User: How can a binder cover exposed aromatic side chains while accommodating the charged and polar groups around them? That is the problem at this helical site on an ECF-subfamily RNA polymerase sigma-70 factor from Chitinophagaceae.

Target: MSINQPYNEKELLLRIAEGDEQAFAMVFKQYFHHIYQLMLKYTNRHSDAEDIVQQAFVNVWEKRHLLVGIERLDKWLFTVAINEFRIRFRKSRVSDQYRQYLTEVFEEEYGSPEELLISKQQQAILKKALDGLSPKQQQAYLLSREEGLTYAEIAGKMGLEPTTVKEHMSRALKSIRTFILDHSQEFLLLMLLLRNLF

Starting minibinder: MTEKQLKIFLEELGELVYKYGDEESKKLYDEAMALLKAKDFDKMEKALKEFLKRRKEKKSEDEDDKIEQIIWFYLNALKMVKKVKKKQ

A model of the two together, with the target as the first chain:
Amino acid sequence: MSINQPYNEKELLLRIAEGDEQAFAMVFKQYFHHIYQLMLKYTNRHSDAEDIVQQAFVNVWEKRHLLVGIERLDKWLFTVAINEFRIRFRKSRVSDQYRQYLTEVFEEEYGSPEELLISKQQQAILKKALDGLSPKQQQAYLLSREEGLTYAEIAGKMGLEPTTVKEHMSRALKSIRTFILDHSQEFLLLMLLLRNLF
Amino acid sequence: MTEKQLKIFLEELGELVYKYGDEESKKLYDEAMALLKAKDFDKMEKALKEFLKRRKEKKSEDEDDKIEQIIWFYLNALKMVKKVKKKQ
Repeated sequence: MSINQPYNEKELLLRIAEGDEQAFAMVFKQYFHHIYQLMLKYTNRHSDAEDIVQQAFVNVWEKRHLLVGIERLDKWLFTVAINEFRIRFRKSRVSDQYRQYLTEVFEEEYGSPEELLISKQQQAILKKALDGLSPKQQQAYLLSREEGLTYAEIAGKMGLEPTTVKEHMSRALKSIRTFILDHSQEFLLLMLLLRNLF
Repeated sequence: MTEKQLKIFLEELGELVYKYGDEESKKLYDEAMALLKAKDFDKMEKALKEFLKRRKEKKSEDEDDKIEQIIWFYLNALKMVKKVKKKQ
């Protein structure tokens, strides 16, 4: 099924943010199974996957006021579930393996962080973070995210070594993460959109 | 998830159970509604779990059971309500 729905998802999000329990029930019914299947891939245990998704939806309801700025609810729900998974398994060696798998599944299922930005406010925050990068860091980041190029392809386009491109990307992602975290009054979603930094 | 949200889900379950369900499913629905009115969420959870266990024992491994999937969904909704109550 397409991640984007033909119904007015923005209206549902606004209703949920105002405390509309029926709207929340509709979202829960629509997305619970999908998010559960994703979490099952990482936990390999039905009960763990169930607990994570249950807690993720509890968190969504408790933080429902943040939904007014969300354009892609499915991606936001996935991000909340990943955060709950990381909290639950943070201290084990297994969490490093699952972190790697989460990155791969997130990219396959939802695409780049730019596709997940859903409000003018969130887009402005990311734009400010990108503006703080060096020209080389910004170019590498955009080629990777918007054109889907591998580091080797980016290196060819920029006249750099692939290891230098990897270094630019690492520094870019760290800088973006740091900027977003320093603006913690912004939405939780932005903290989790960046791969490999969480 | 609130008790009000759970009631909404159980009303939907009733419609599906009476349209597609057997007598066992209808009995479960009636029991679940009575337990919701009594606010006995522990007994509700037990009833839903026992129903799912019996359903799995009856079917072959590859059969698709729509009632089982629906009940499993509502068991998770109930567990979510209980998690919220524990936090408070």

Expert: The binder meets it mainly with helices 1 and 4. All structures and outcomes here are computed, with no experimental support. Each variant is compared with the parent, the best design so far.

User: What does K4Q+F73V do? Binder K4 only grazes target E21, while F73, in helix 4, rests against target F28, K29 and F32.

Expert: It is predicted to destabilize the complex. No reliable pose emerges, so the new contacts are unknown. Valine may be too short to reach the target's rings, though neither change is isolated.

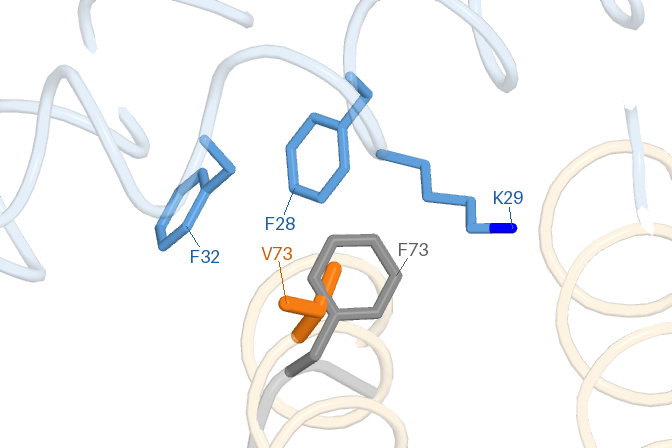
F73V beside target F28, K29 and F32, with the old side chain gray, the new orange and target residues blue. Throughout, dashed lines are the polar contacts of just the one model drawn; the text goes by what most predictions agree on, which may be fewer bonds.

User: And Q5K? In helix 1, Q5 touches target E21 and hydrogen-bonds to its backbone.

Expert: Lysine is predicted to destabilize the complex, leaving the binder's placement uncertain. A charge may be poorly accommodated here, despite the nearby glutamate.

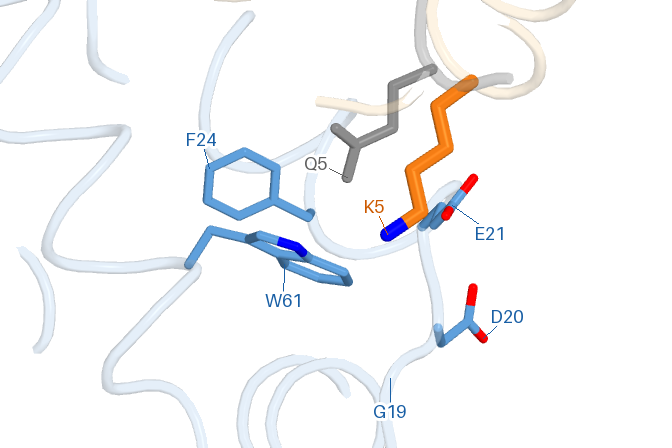
Q5K laid onto the parent's pose, near target E21, F24 and W61.

User: What about Q5R, replacing the same contact with target E21?

Expert: Arginine is also predicted to destabilize the complex. Its contacts are unresolved, but the neighbouring target F24 and W61 may make this spot too nonpolar for it.

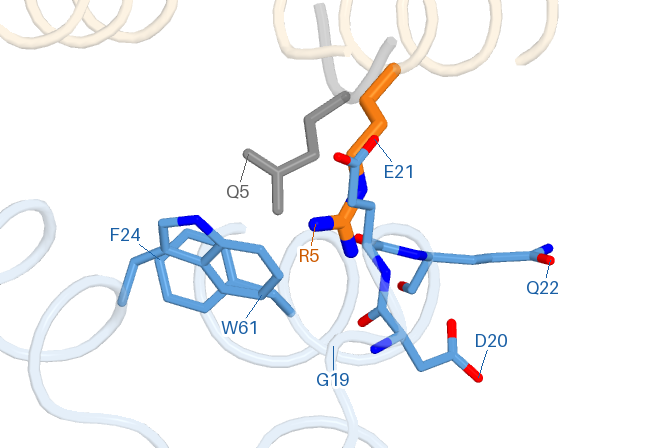
Q5R overlaid on the parent's pose, near target E21, F24 and W61.

User: How does E61S+N76V fare? Binder loop residue E61 has no steady partner; N76 touches target F32 and E50 and hydrogen-bonds to Q54.

Expert: The prediction is a destabilized complex with no dependable pose. Valine's side chain cannot hydrogen-bond, which may contribute.

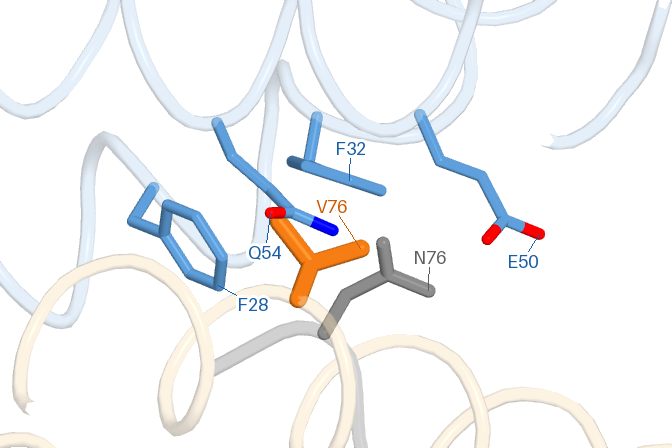
N76V placed on the parent's pose, among target F28, F32, E50 and Q54.

User: And M1P+I8R? The binder's M1 lies against target F28, and I8 against target Q22.

Expert: Together they are predicted to destabilize the complex. The geometry is unclear, though losing nonpolar contact at either position could be responsible.

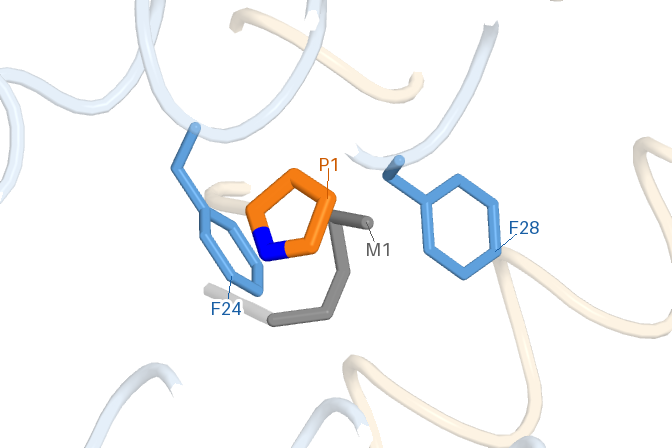
M1P beside target F24 and F28.

User: What happens with K83E? In helix 4, K83 touches target Q54 and sits near the like charge of target R88.

Expert: Reversing the charge is predicted to destabilize the complex. No trustworthy pose shows why, but glutamate might trade repulsion from target R88 for repulsion from target D51.

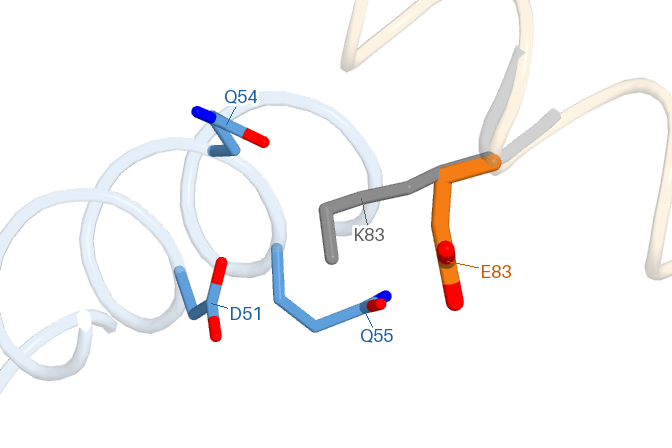
K83E near target D51, Q54 and Q55.

User: What of I8V+K87I? I8 contacts target Q22, and K87 forms a salt bridge with target E62.

Expert: This variant is predicted to destabilize the complex and has no settled pose. Isoleucine cannot keep the salt bridge and valine shortens the reach, so either could matter.

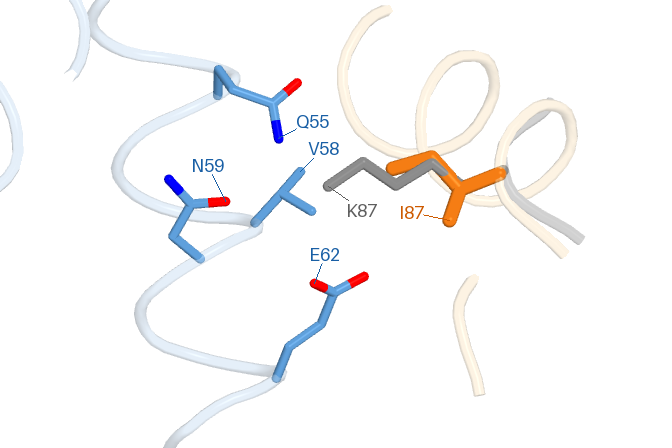
K87I near target Q55, V58, N59 and E62.

User: And T2S+F73N? T2 touches and hydrogen-bonds to target E21; F73 covers target F28, K29 and F32.

Expert: Destabilization is predicted, with the contacts uncertain. A small polar amide is plausibly a poor partner for the target's phenylalanines.

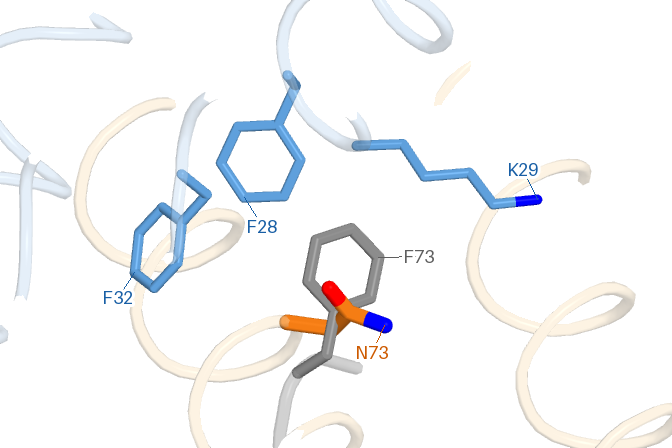
F73N superimposed on the parent's pose, beside target F28, K29 and F32.

User: How about F73Y+K83R, at that same aromatic patch and beside target Q54 and R88?

Expert: The pair is predicted to destabilize the complex, and no clear pose results. Tyrosine's hydroxyl may be awkward to bury, while arginine keeps a positive charge near target R88.

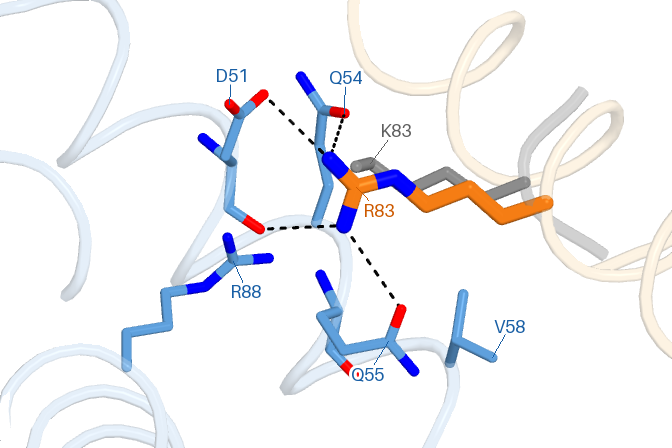
K83R among target D51, Q54, V58 and R88.

User: What does I8E+V84P do? I8 meets target Q22, and V84 meets target V58.

Expert: It is predicted to destabilize the complex. The new contacts cannot be assigned, but proline lacks a backbone NH and may distort helix 4.

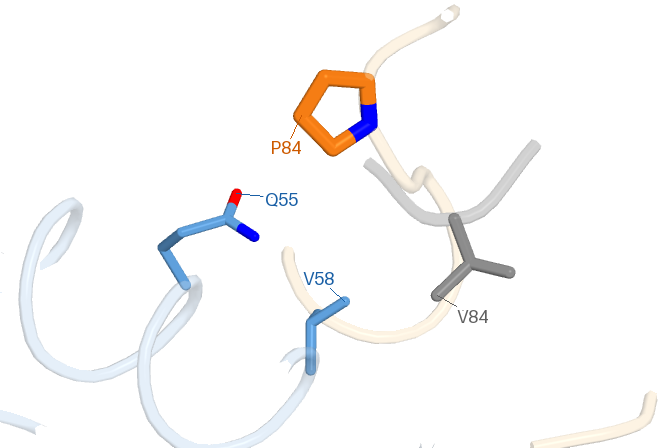
V84P laid onto the parent's pose, near target Q55 and V58.

User: And F9Q+K79E? F9 leans on target A25 and F28, and K79 on target Q54.

Expert: These changes are predicted to destabilize the complex, so the starting design remains the parent. Without a reliable pose, lost aromatic packing is only one possible cause.

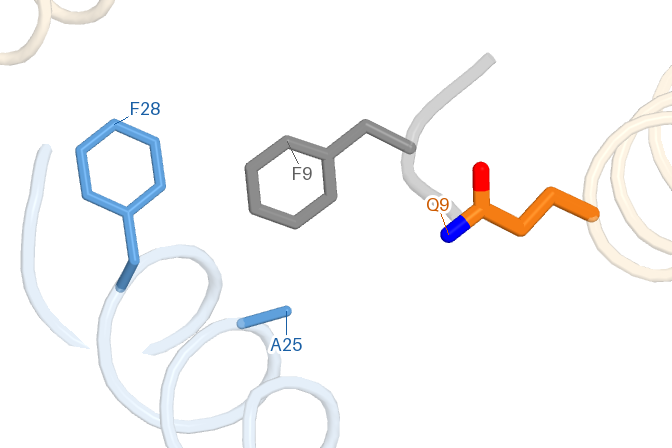
F9Q overlaid on the parent's pose, beside target A25 and F28.

User: What about Q5M, replacing the glutamine that hydrogen-bonds to target E21's backbone?

Expert: Methionine is predicted to stabilize the complex greatly, and this variant becomes the parent. M5 packs against target F24 and A25, with a backbone hydrogen bond to E21. Binder T2 and V84 reach target W61, and binder K4 gains a backbone hydrogen bond to target E21. T2 loses its packing and side-chain bond there, and binder K87 loses its salt bridge. A flexible, nonpolar side chain probably suits this aromatic neighbourhood better than glutamine, lysine or arginine.

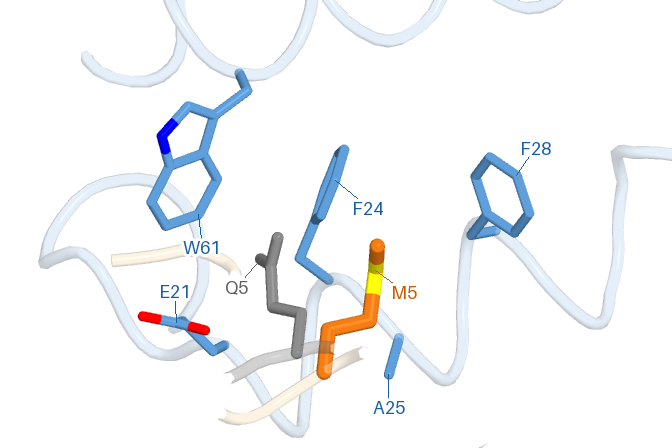
Q5M among target E21, F24, A25, F28 and W61.

User: And T2S+E12Q? T2 now touches target W61 and has a backbone hydrogen bond to E21; binder E12 forms a salt bridge with target K29.

Expert: Predicted stability is essentially unchanged, so the parent stays. S2 adds a hydrogen bond to target E21, and Q12 hydrogen-bonds to target K29. Binder M1 gains target F24 and W61, but binder K4 loses its backbone bond and M80 leaves target F57. Gains and losses may cancel.

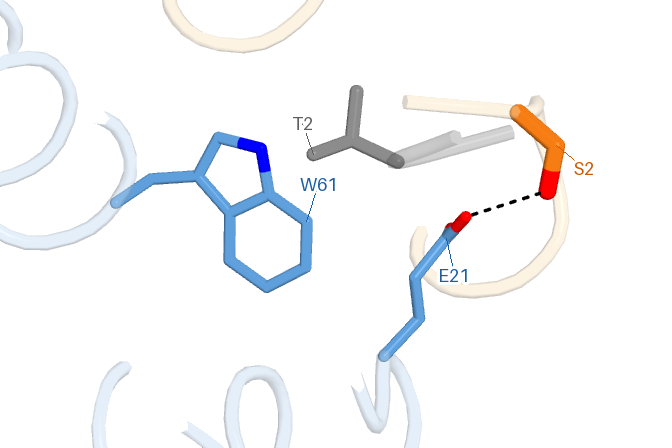
T2S near target E21 and W61.

User: How does F73L+A77M fare? Both positions touch target F28, and F73 also meets target K29 and F32.

Expert: The pair is predicted to stabilize the complex and is carried forward. L73 keeps those partners, while M77 reaches target A25 as well as F28. Binder F9 gives up both of these, M5 shifts from target A25 to E21, and binder K87 regains its salt bridge. Leucine may preserve a nonpolar fit that valine, asparagine and tyrosine cannot, while methionine fills space beyond alanine's reach, but their contributions cannot be separated.

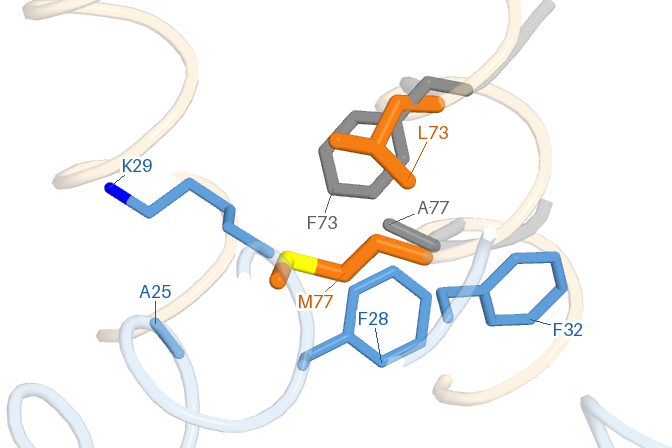
F73L+A77M against target A25, F28, K29 and F32.

User: What of I8F+Y74F? I8 touches target Q22; Y74, in helix 4, has no consistent target contact.

Expert: A stabilized complex is predicted, making this the parent. F8 lies across target A25, M26 and K29, while F74 still lacks a steady partner. Binder M5 reaches target W61 but loses its backbone bond, and binder F9 and N76 replace L73 and M80 against target F28. The ring at position 8 plausibly covers more nonpolar surface, although F74 could help within the binder's fold.

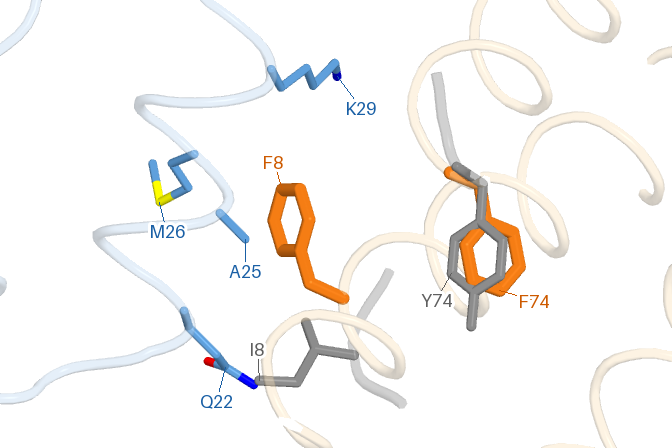
I8F+Y74F with target Q22, A25, M26 and K29.

User: And M5P+N76T? M5 sits against target E21, F24 and W61; N76 touches target F28 and F32 and hydrogen-bonds to Q54.

Expert: This is predicted to destabilize the complex severely, and the parent is kept. P5 retains only target E21, though binder M1 moves onto target F24 and W61. T76 touches the same partners without the hydrogen bond. Binder M80 loses target W61, and K83 loses a salt bridge with target D51. Proline may both strain helix 1 and underfill the site, but threonine could share the blame.

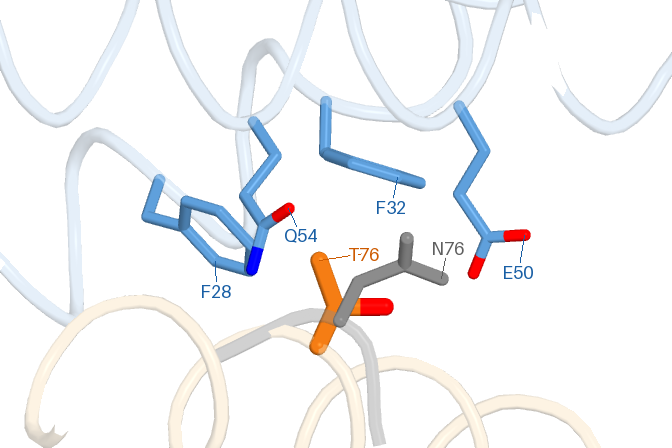
N76T among target F28, F32, E50 and Q54.

User: Which design is best overall, and what does this target want?

Expert: The best carries Q5M+I8F+F73L+Y74F+A77M and is predicted to form a far more stable complex than the start, with a confidently modelled interface.

Final sequence: MTEKMLKFFLEELGELVYKYGDEESKKLYDEAMALLKAKDFDKMEKALKEFLKRRKEKKSEDEDDKIEQIIWLFLNMLKMVKKVKKKQ

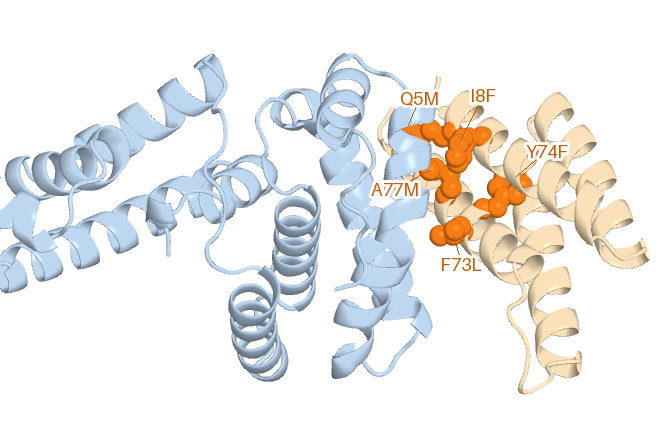
The final complex, with the target pale blue, the binder pale orange and changed side chains as orange spheres.

The predictions favor a nonpolar centre. The clearest evidence is for methionine at binder position 5, against target F24 and W61. Aromatic F8 and F9 cover the area around target A25 and K29. From helix 4, W72 and L73 meet target F32, M77 and M80 share target F24, and V84 meets target V58. Support for F8, L73 and M77 comes only from paired changes, and for W72 and M80 only from modelled contacts.

Around that centre, they favor complementary polar groups: binder E12 with target K29, N76 with target Q54, K83 with target D51, and K87 with target E62.

They disfavor positive charge at binder position 5 and glutamate at 83. Less certainly, since the changes come in pairs, they disfavor small or polar residues at 73, removing the amide at 76, and proline in either contacting helix.